Side-chain chemistry of a nanobody against a Devosia toxin

The site on this Devosia toxin posed a mixed chemical problem. Aromatic and other nonpolar side chains lay beside charged ones, so a binder had to cover a greasy surface while giving the neighbouring charges suitable partners. Structures and effects on binding were all computed from models of the complex, and none was measured.

Target sequence: MPPPRISPAAQQDIDEIYLYGVLTYGPKQADSYTNSLRGAVLLIAEHPFMGRERDEVRPPIRLWHHEAHHLFYDLIDGTVVVQRVLHHSADWTELF

Starting nanobody: QVQLVESGGGLVQAGGSLRLSCAASGSTSSIQITGWYRQAPGKQRELVAAIHNDGDTEYADSVKGRFTLSRDNAKNTVYLQMNSLKPEDTAVYYCNVIQHGSYWGQGTQVTVSS

Here is the predicted structure of the unmutated complex.
Amino acid sequence: MPPPRISPAAQQDIDEIYLYGVLTYGPKQADSYTNSLRGAVLLIAEHPFMGRERDEVRPPIRLWHHEAHHLFYDLIDGTVVVQRVLHHSADWTELF
Amino acid sequence: QVQLVESGGGLVQAGGSLRLSCAASGSTSSIQITGWYRQAPGKQRELVAAIHNDGDTEYADSVKGRFTLSRDNAKNTVYLQMNSLKPEDTAVYYCNVIQHGSYWGQGTQVTVSS
Repeated sequence: MPPPRISPAAQQDIDEIYLYGVLTYGPKQADSYTNSLRGAVLLIAEHPFMGRERDEVRPPIRLWHHEAHHLFYDLIDGTVVVQRVLHHSADWTELF
Repeated sequence: QVQLVESGGGLVQAGGSLRLSCAASGSTSSIQITGWYRQAPGKQRELVAAIHNDGDTEYADSVKGRFTLSRDNAKNTVYLQMNSLKPEDTAVYYCNVIQHGSYWGQGTQVTVSS
């Protein structure tokens, strides 16, 4: 199973989620949530179909809803690449 | 916790049909996706078909038109109808459910003889 990759933009998204969590809920809860995001990325790598394909953008991207956030990913040469991790209320179509 | 019971595997001649069942029990209300995977000897496990909780389905290209998923919500059971079976469909078929993580059945052997 090829390991999933995190794009630079997605890593920045995750870093910002962590910082917000630390400042709002404390480091223990921020660590717990960030670990759950990593778990979701690994689950996606094992089951790439689990996210629904969204053709609101070109090329289409797959979206998986994880608690407060959407993970946006695609398959590049058989590898899952997480492209963005955005709050589920975000208007994401202009970002792709 | 979810427990999965697979059934319906067996030996069949090429061109024949089998119907696999995956019955889920336990904490089933949070299941989001139920899928069938298969693994042939010496090969990596591959997705065959999956059904989302809203009924949307996905199929591997190699089985499209031949395999059909259906779901019986009253029985918490997902069925894989496999028609026009080919020797290359020979594999152990695994049921998988996705909730907070994933849960696997023990697998059921499907053997298609020429």

Residues are numbered sequentially along each chain, without an antibody numbering scheme. The target presented H47, F49 and M50 in a loop, and R52, R62 and W64 on strands. The nanobody met them with all three of its binding loops (CDR1, CDR2 and CDR3) and with framework residues Y37, L47 and W104. Each variant was made from, and compared with, the best design up to that point, called the working design.

1. I98P changed a CDR3 isoleucine that rested against the target's H47 and M50. If tested, it would be expected to come out behind the working design. No reliable binding arrangement emerged. Proline has less reach and constrains the backbone, and either could have spoiled the fit.

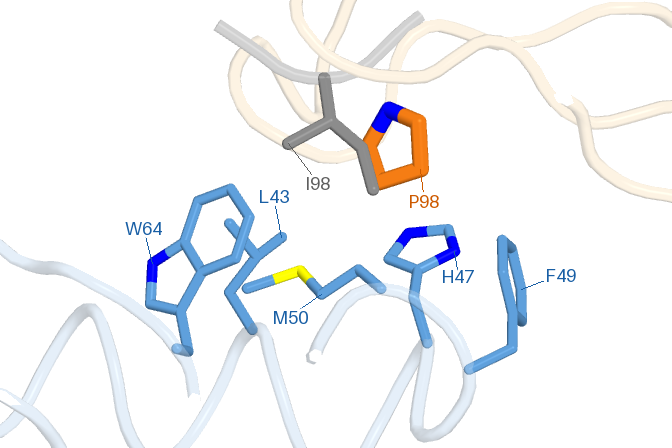
I98P near target L43, H47, F49, M50 and W64, with the old side chain gray, the new one orange and target residues blue. Each close-up shows one of several predicted models, with close polar atoms joined by dashes; only those that persist from model to model count as bonds in the text.

2. D54H replaced the CDR2 aspartate that formed a salt bridge with the target's R52. According to the structural model, it decreased binding. The complex could not be placed with confidence, but a mostly neutral histidine probably could not replace the attraction between opposite charges.

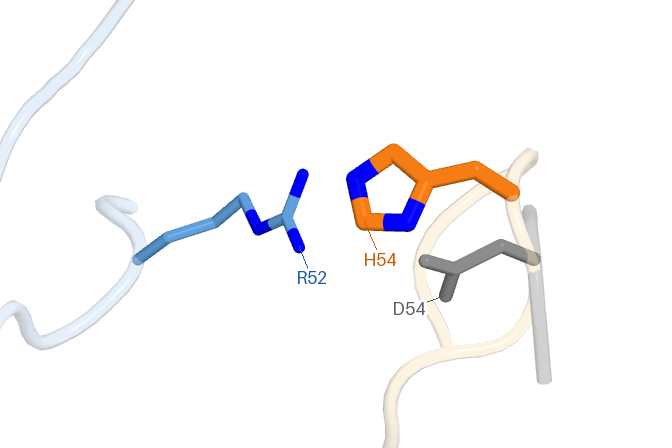
D54H beside target R52.

3. I98R put a long, charged side chain where isoleucine met the target's H47 and M50. When introduced, it impaired predicted binding. The model gave no dependable pose. Arginine is costly to strip of water, which may have made it unsuitable for this largely nonpolar spot.

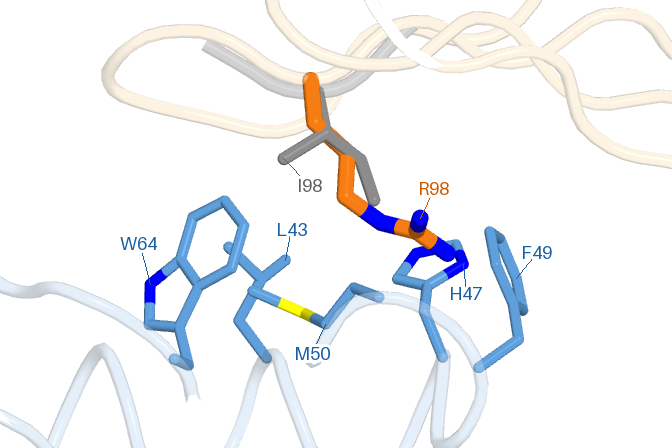
I98R, laid onto the earlier design's pose, near target L43, H47, F49, M50 and W64.

4. D54S exchanged the acidic partner of the target's R52 for a small hydroxyl group. With this mutation, predicted affinity fell, and the pose was uncertain. Serine and histidine differ greatly in size, so their shared lack of negative charge was the likelier explanation.

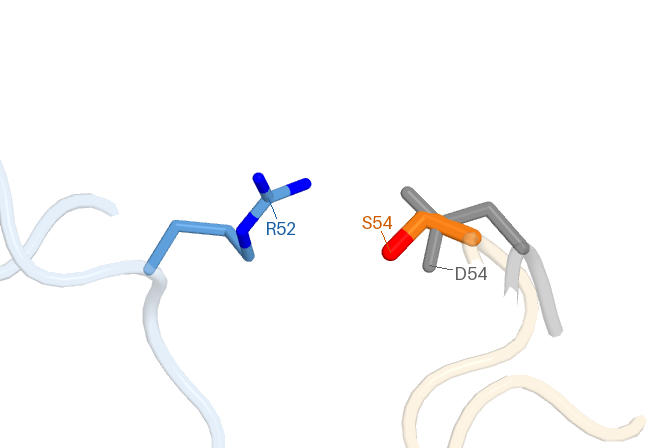
D54S beside target R52.

5. I98T kept the branched shape of the residue touching the target's H47 and M50 but made it smaller and more polar. Judged against the working design, its predicted hold was looser. No trustworthy pose resulted, suggesting that branching alone could not replace isoleucine's nonpolar surface.

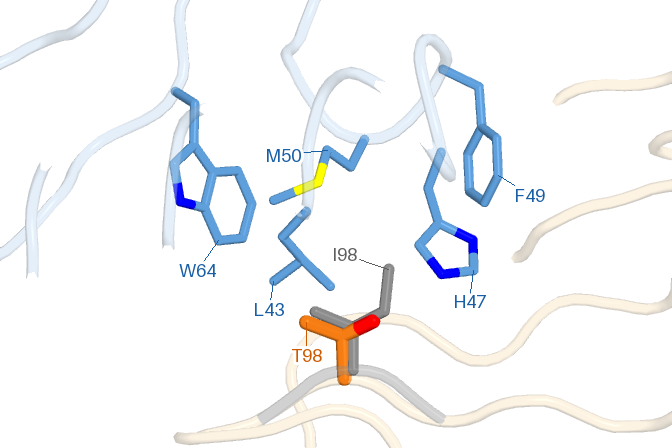
I98T, laid onto the earlier design's pose, near target L43, H47, F49, M50 and W64.

6. Q32H altered a CDR1 glutamine that lay against the target's W64. Binding after the mutation was predicted to be reduced. Without a convincing pose the cause remained open, although a rigid ring may have fitted less easily than a flexible amide.

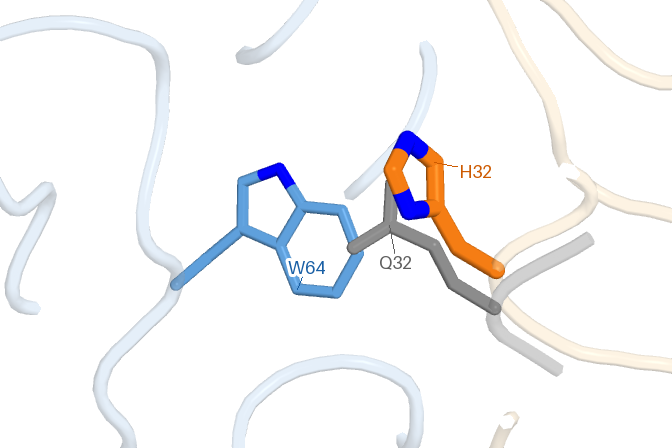
Q32H beside target W64.

7. D56H changed a CDR2 aspartate that only grazed the target's R52. If tested, it would be expected to come out ahead of the working design. The histidine settled against R52, plausibly because a flat ring can lie along arginine's flat charged group. The aspartate had made no salt bridge, so there was little to lose. D56H was carried forward.

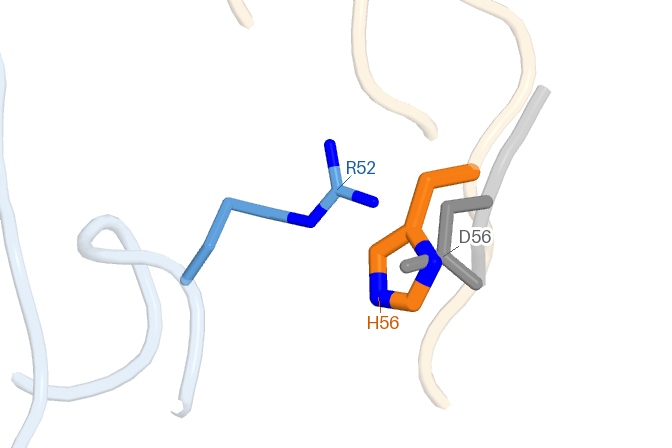
D56H beside target R52.

8. I33Y enlarged a CDR1 residue that, in the working design, touched the target's M50 and W64. According to the structural model, it greatly increased binding. Tyrosine kept those contacts and reached F49, apparently filling the nonpolar patch better. Binder Q32 gained contact with target H65 and a hydrogen bond to its backbone, while binder H52 bonded to the backbone of target M50. In exchange, framework Y37 lost its hydrogen bond to target H47, and binder Y37 and A50 left F49. I33Y joined the working design.

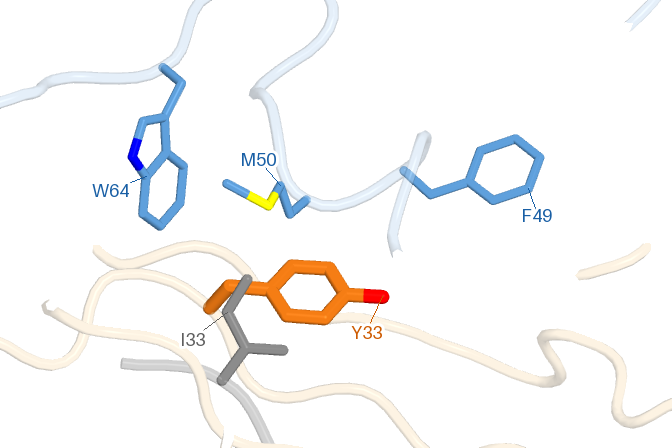
I33Y among target F49, M50 and W64.

9. Y33W placed a larger ring system where tyrosine met the target's F49, M50 and W64. It severely impaired predicted binding. Tryptophan touched F49 and M50 and hydrogen-bonded to the M50 backbone, but lost W64. Binder Y37 and A50 regained contacts, while the backbone hydrogen bonds made by binder Q32 and H52 disappeared. The extra bulk probably shifted the whole interface.

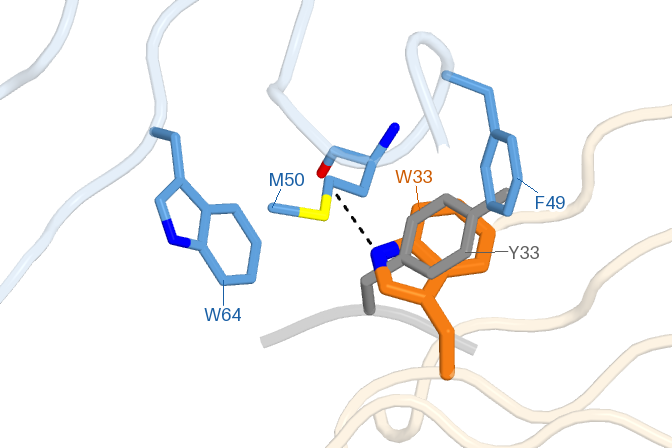
Y33W among target F49, M50 and W64.

10. Q32N/Y33F shortened the glutamine that touched the target's W64 and H65, and removed the hydroxyl from the tyrosine against F49, M50 and W64. Predicted affinity fell. N32 kept W64 but lost H65 and the backbone hydrogen bond, and F33 kept only F49 and M50. Binder D54 also fitted less closely against target R52, and binder I98 left target L43. Asparagine may have been too short, but the mutations' effects could not be separated.

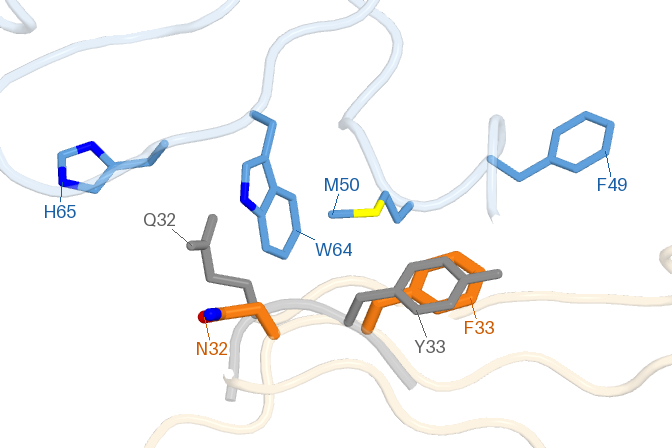
Q32N/Y33F near target F49, M50, W64 and H65.

11. N96T changed a CDR3 asparagine that was only marginally in contact with the target's H47. Judged against the working design, its predicted hold was looser. Threonine was just as peripheral, so the contacts did not explain the loss.

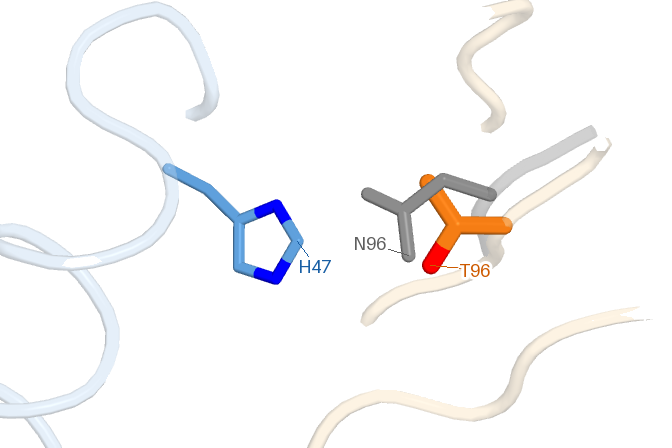
N96T near target H47.

12. Y33L substituted a branched aliphatic side chain for the ring against the target's F49, M50 and W64. Predicted binding was sharply reduced, and no reliable pose was found. Together with the earlier isoleucine, this suggested that the patch needed a flat ring as well as nonpolar character.

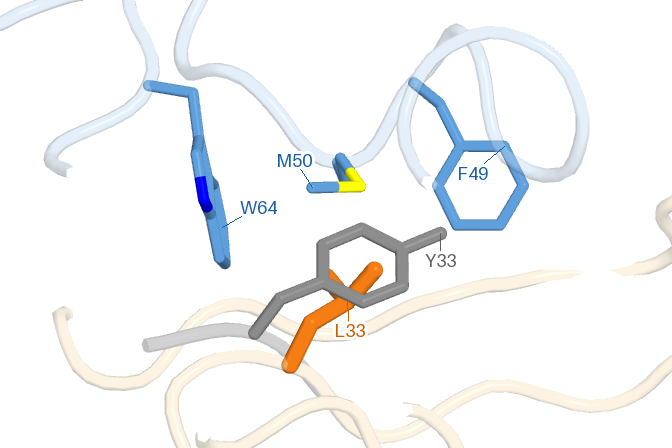
Y33L among target F49, M50 and W64.

13. H52Y replaced a CDR2 histidine that leaned on the target's R52 and hydrogen-bonded to the M50 backbone. If tested, it would be expected to come out ahead of the working design. Tyrosine lay along target G51 and R52 and formed hydrogen bonds to R62 and the F49 backbone. Its longer reach probably let it link the loop to the neighbouring strand. H52Y was kept.

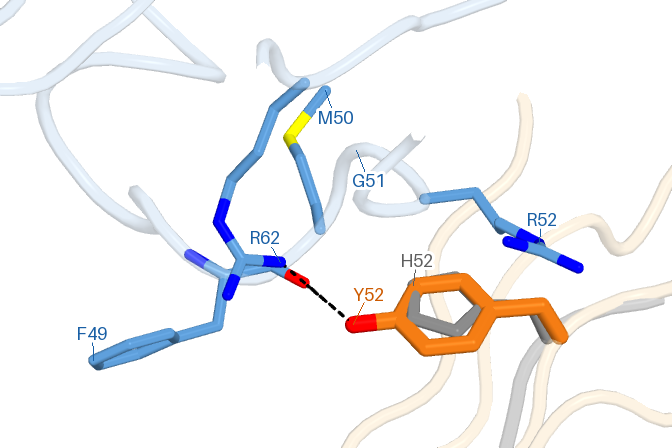
H52Y near target F49, M50, G51, R52 and R62.

14. E58D/I98V shortened two binder side chains. CDR2 residue E58 had formed a salt bridge with the target's R62, close to the like-charged E53, and I98 now touched target L43, H47, M50 and W64. According to the structural model, the pair decreased binding. Valine kept all those partners, but D58 made no steady contact, and binder Y52 lost its hydrogen bond to R62. Losing hold of R62 was the likelier cause, although neither mutation was tried alone.

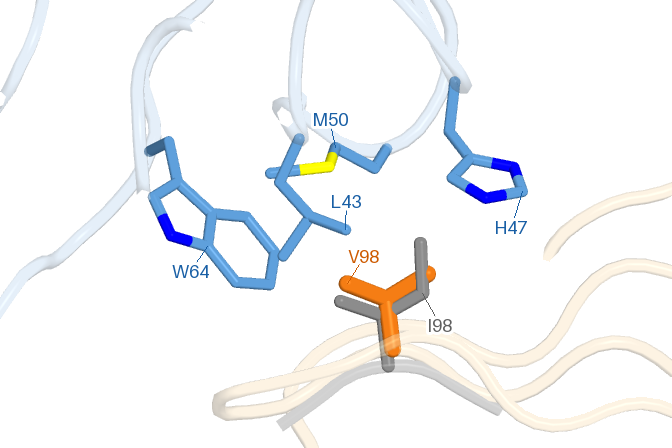
The I98V mutation among target L43, H47, M50 and W64.

15. Y33L was tried again, now alongside binder Y52, in a design where Y33 touched the target's F49 and M50. It severely impaired predicted binding. Leucine reached only M50, and binder Q32 drew back from target H65. A regained hydrogen bond between binder Y37 and target H47 evidently did not make up for the missing ring.

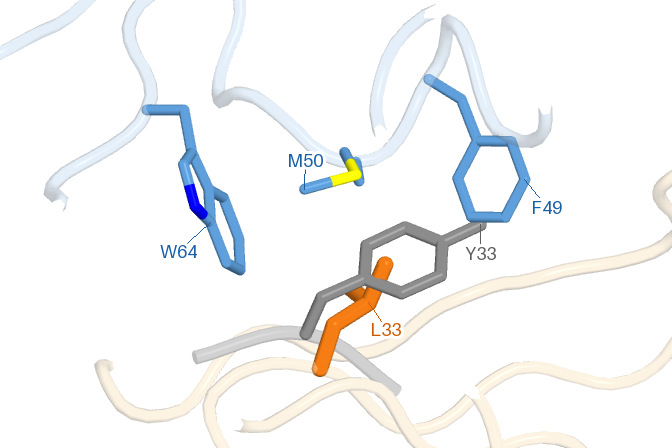
Y33L near target F49, M50 and W64.

16. Q99K added a positive charge at a CDR3 position that just brushed the target's W64. Predicted affinity held about steady. Lysine likewise stayed at the fringe, where its charge probably mattered little, and the working design kept glutamine.

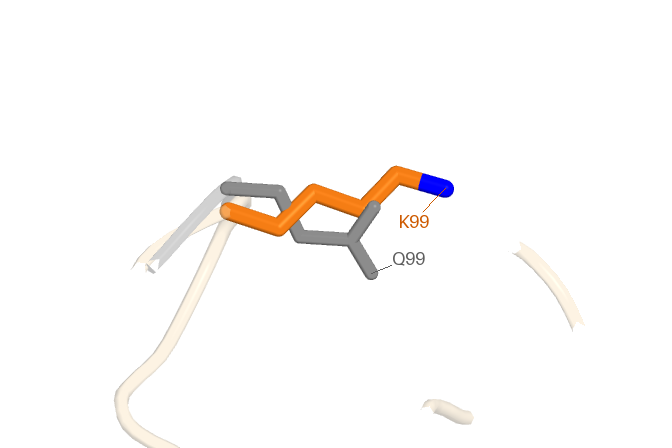
Q99K, with no target residue close enough to be drawn.

17. I98F put an aromatic ring in place of the isoleucine nestled among the target's L43, H47, M50 and W64. Judged against the working design, its predicted hold was far looser. The model found no dependable arrangement. This space probably had too little room for a rigid ring, even a nonpolar one.

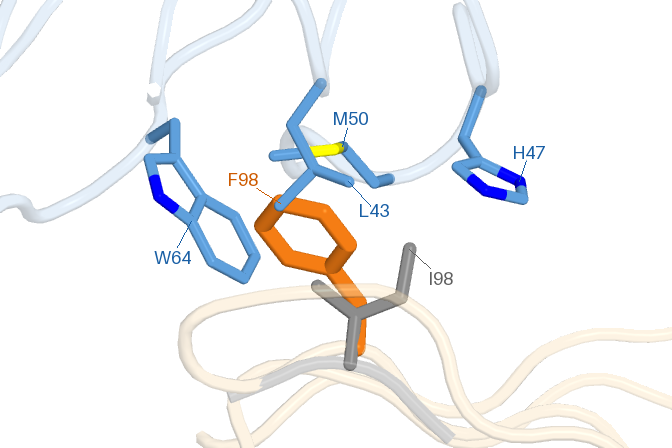
I98F, laid onto the earlier design's pose, among target L43, H47, M50 and W64.

18. Y33F/G101K removed the hydroxyl from the ring against the target's F49 and M50, and added lysine at a CDR3 glycine that scarcely reached target L43. Binding was predicted to improve. F33 kept both contacts and K101 stayed peripheral, so the contacts did not explain the gain, and neither mutation could be credited alone. The hydroxyl at least appeared dispensable in this setting. Both mutations were carried forward.

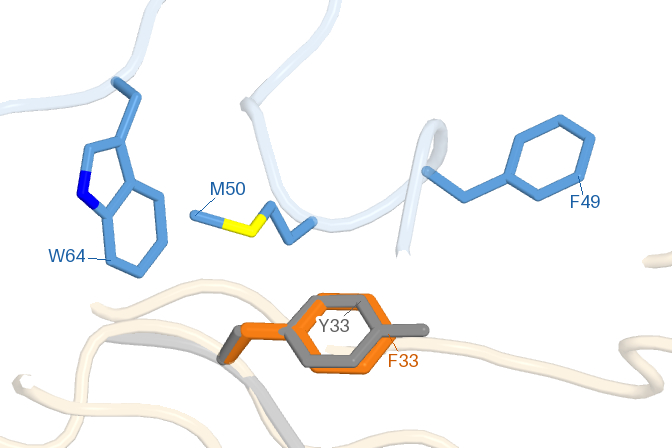
The Y33F mutation among target F49, M50 and W64.

19. Y52W enlarged the residue that lay along the target's G51 and R52 and hydrogen-bonded to R62 and the F49 backbone. If tested, it would be expected to come out about level with the working design. Tryptophan kept G51 and R52 and exchanged those hydrogen bonds for contact with M50, including a bond to its backbone. Binder F33 traded target F49 for W64. Gains and losses seemed to cancel, and tyrosine stayed.

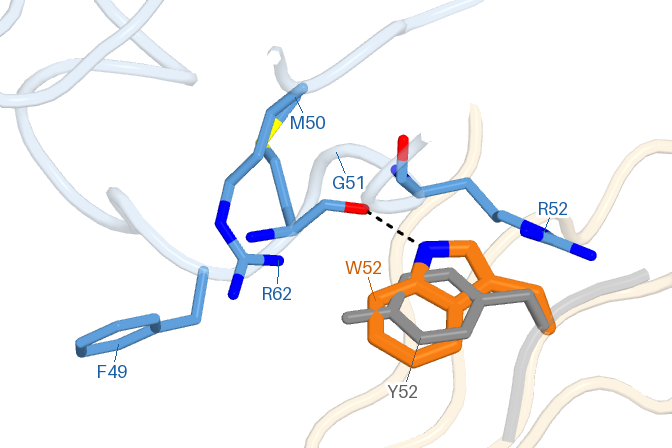
Y52W near target F49, M50, G51, R52 and R62.

The best design overall was that of variant 18, which carried I33F/H52Y/D56H/G101K relative to the start. Its interface was modelled with confidence, and it was predicted to bind far better than the starting nanobody.

Final sequence: QVQLVESGGGLVQAGGSLRLSCAASGSTSSIQFTGWYRQAPGKQRELVAAIYNDGHTEYADSVKGRFTLSRDNAKNTVYLQMNSLKPEDTAVYYCNVIQHKSYWGQGTQVTVSS

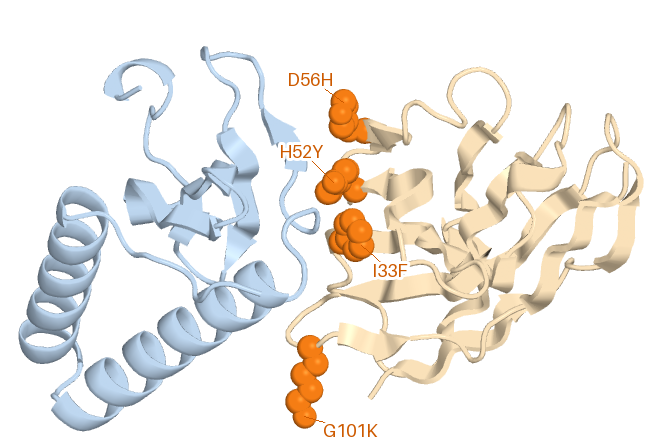
The final complex, with the target pale blue, the binder pale orange and side chains that differ from the start as orange spheres.

On the target's nonpolar patch, the predictions favored side chains matched closely in size and shape. Binder position 33 needed a single aromatic ring, phenylalanine or tyrosine, against target F49 and M50. Position 98 did best with isoleucine among target L43, H47, M50 and W64. Q32 reached target W64 and the H65 backbone, while binder L47 covered target F49, and binder S102 and W104 met target H47.

Around the target's arginines, the predictions favored acids where they formed salt bridges, with binder D54 facing R52 and binder E58 facing R62. Rings suited the neighbouring binder positions: histidine at 56, and tyrosine or tryptophan at 52.

The predictions argued against aliphatic residues or tryptophan at binder position 33, and against proline, polar, charged or aromatic residues at 98. They also disfavored removing the charge at 54, histidine at 32 and threonine at 96. Shortening Q32 or E58 looked unwise too, although that evidence came only from paired mutations.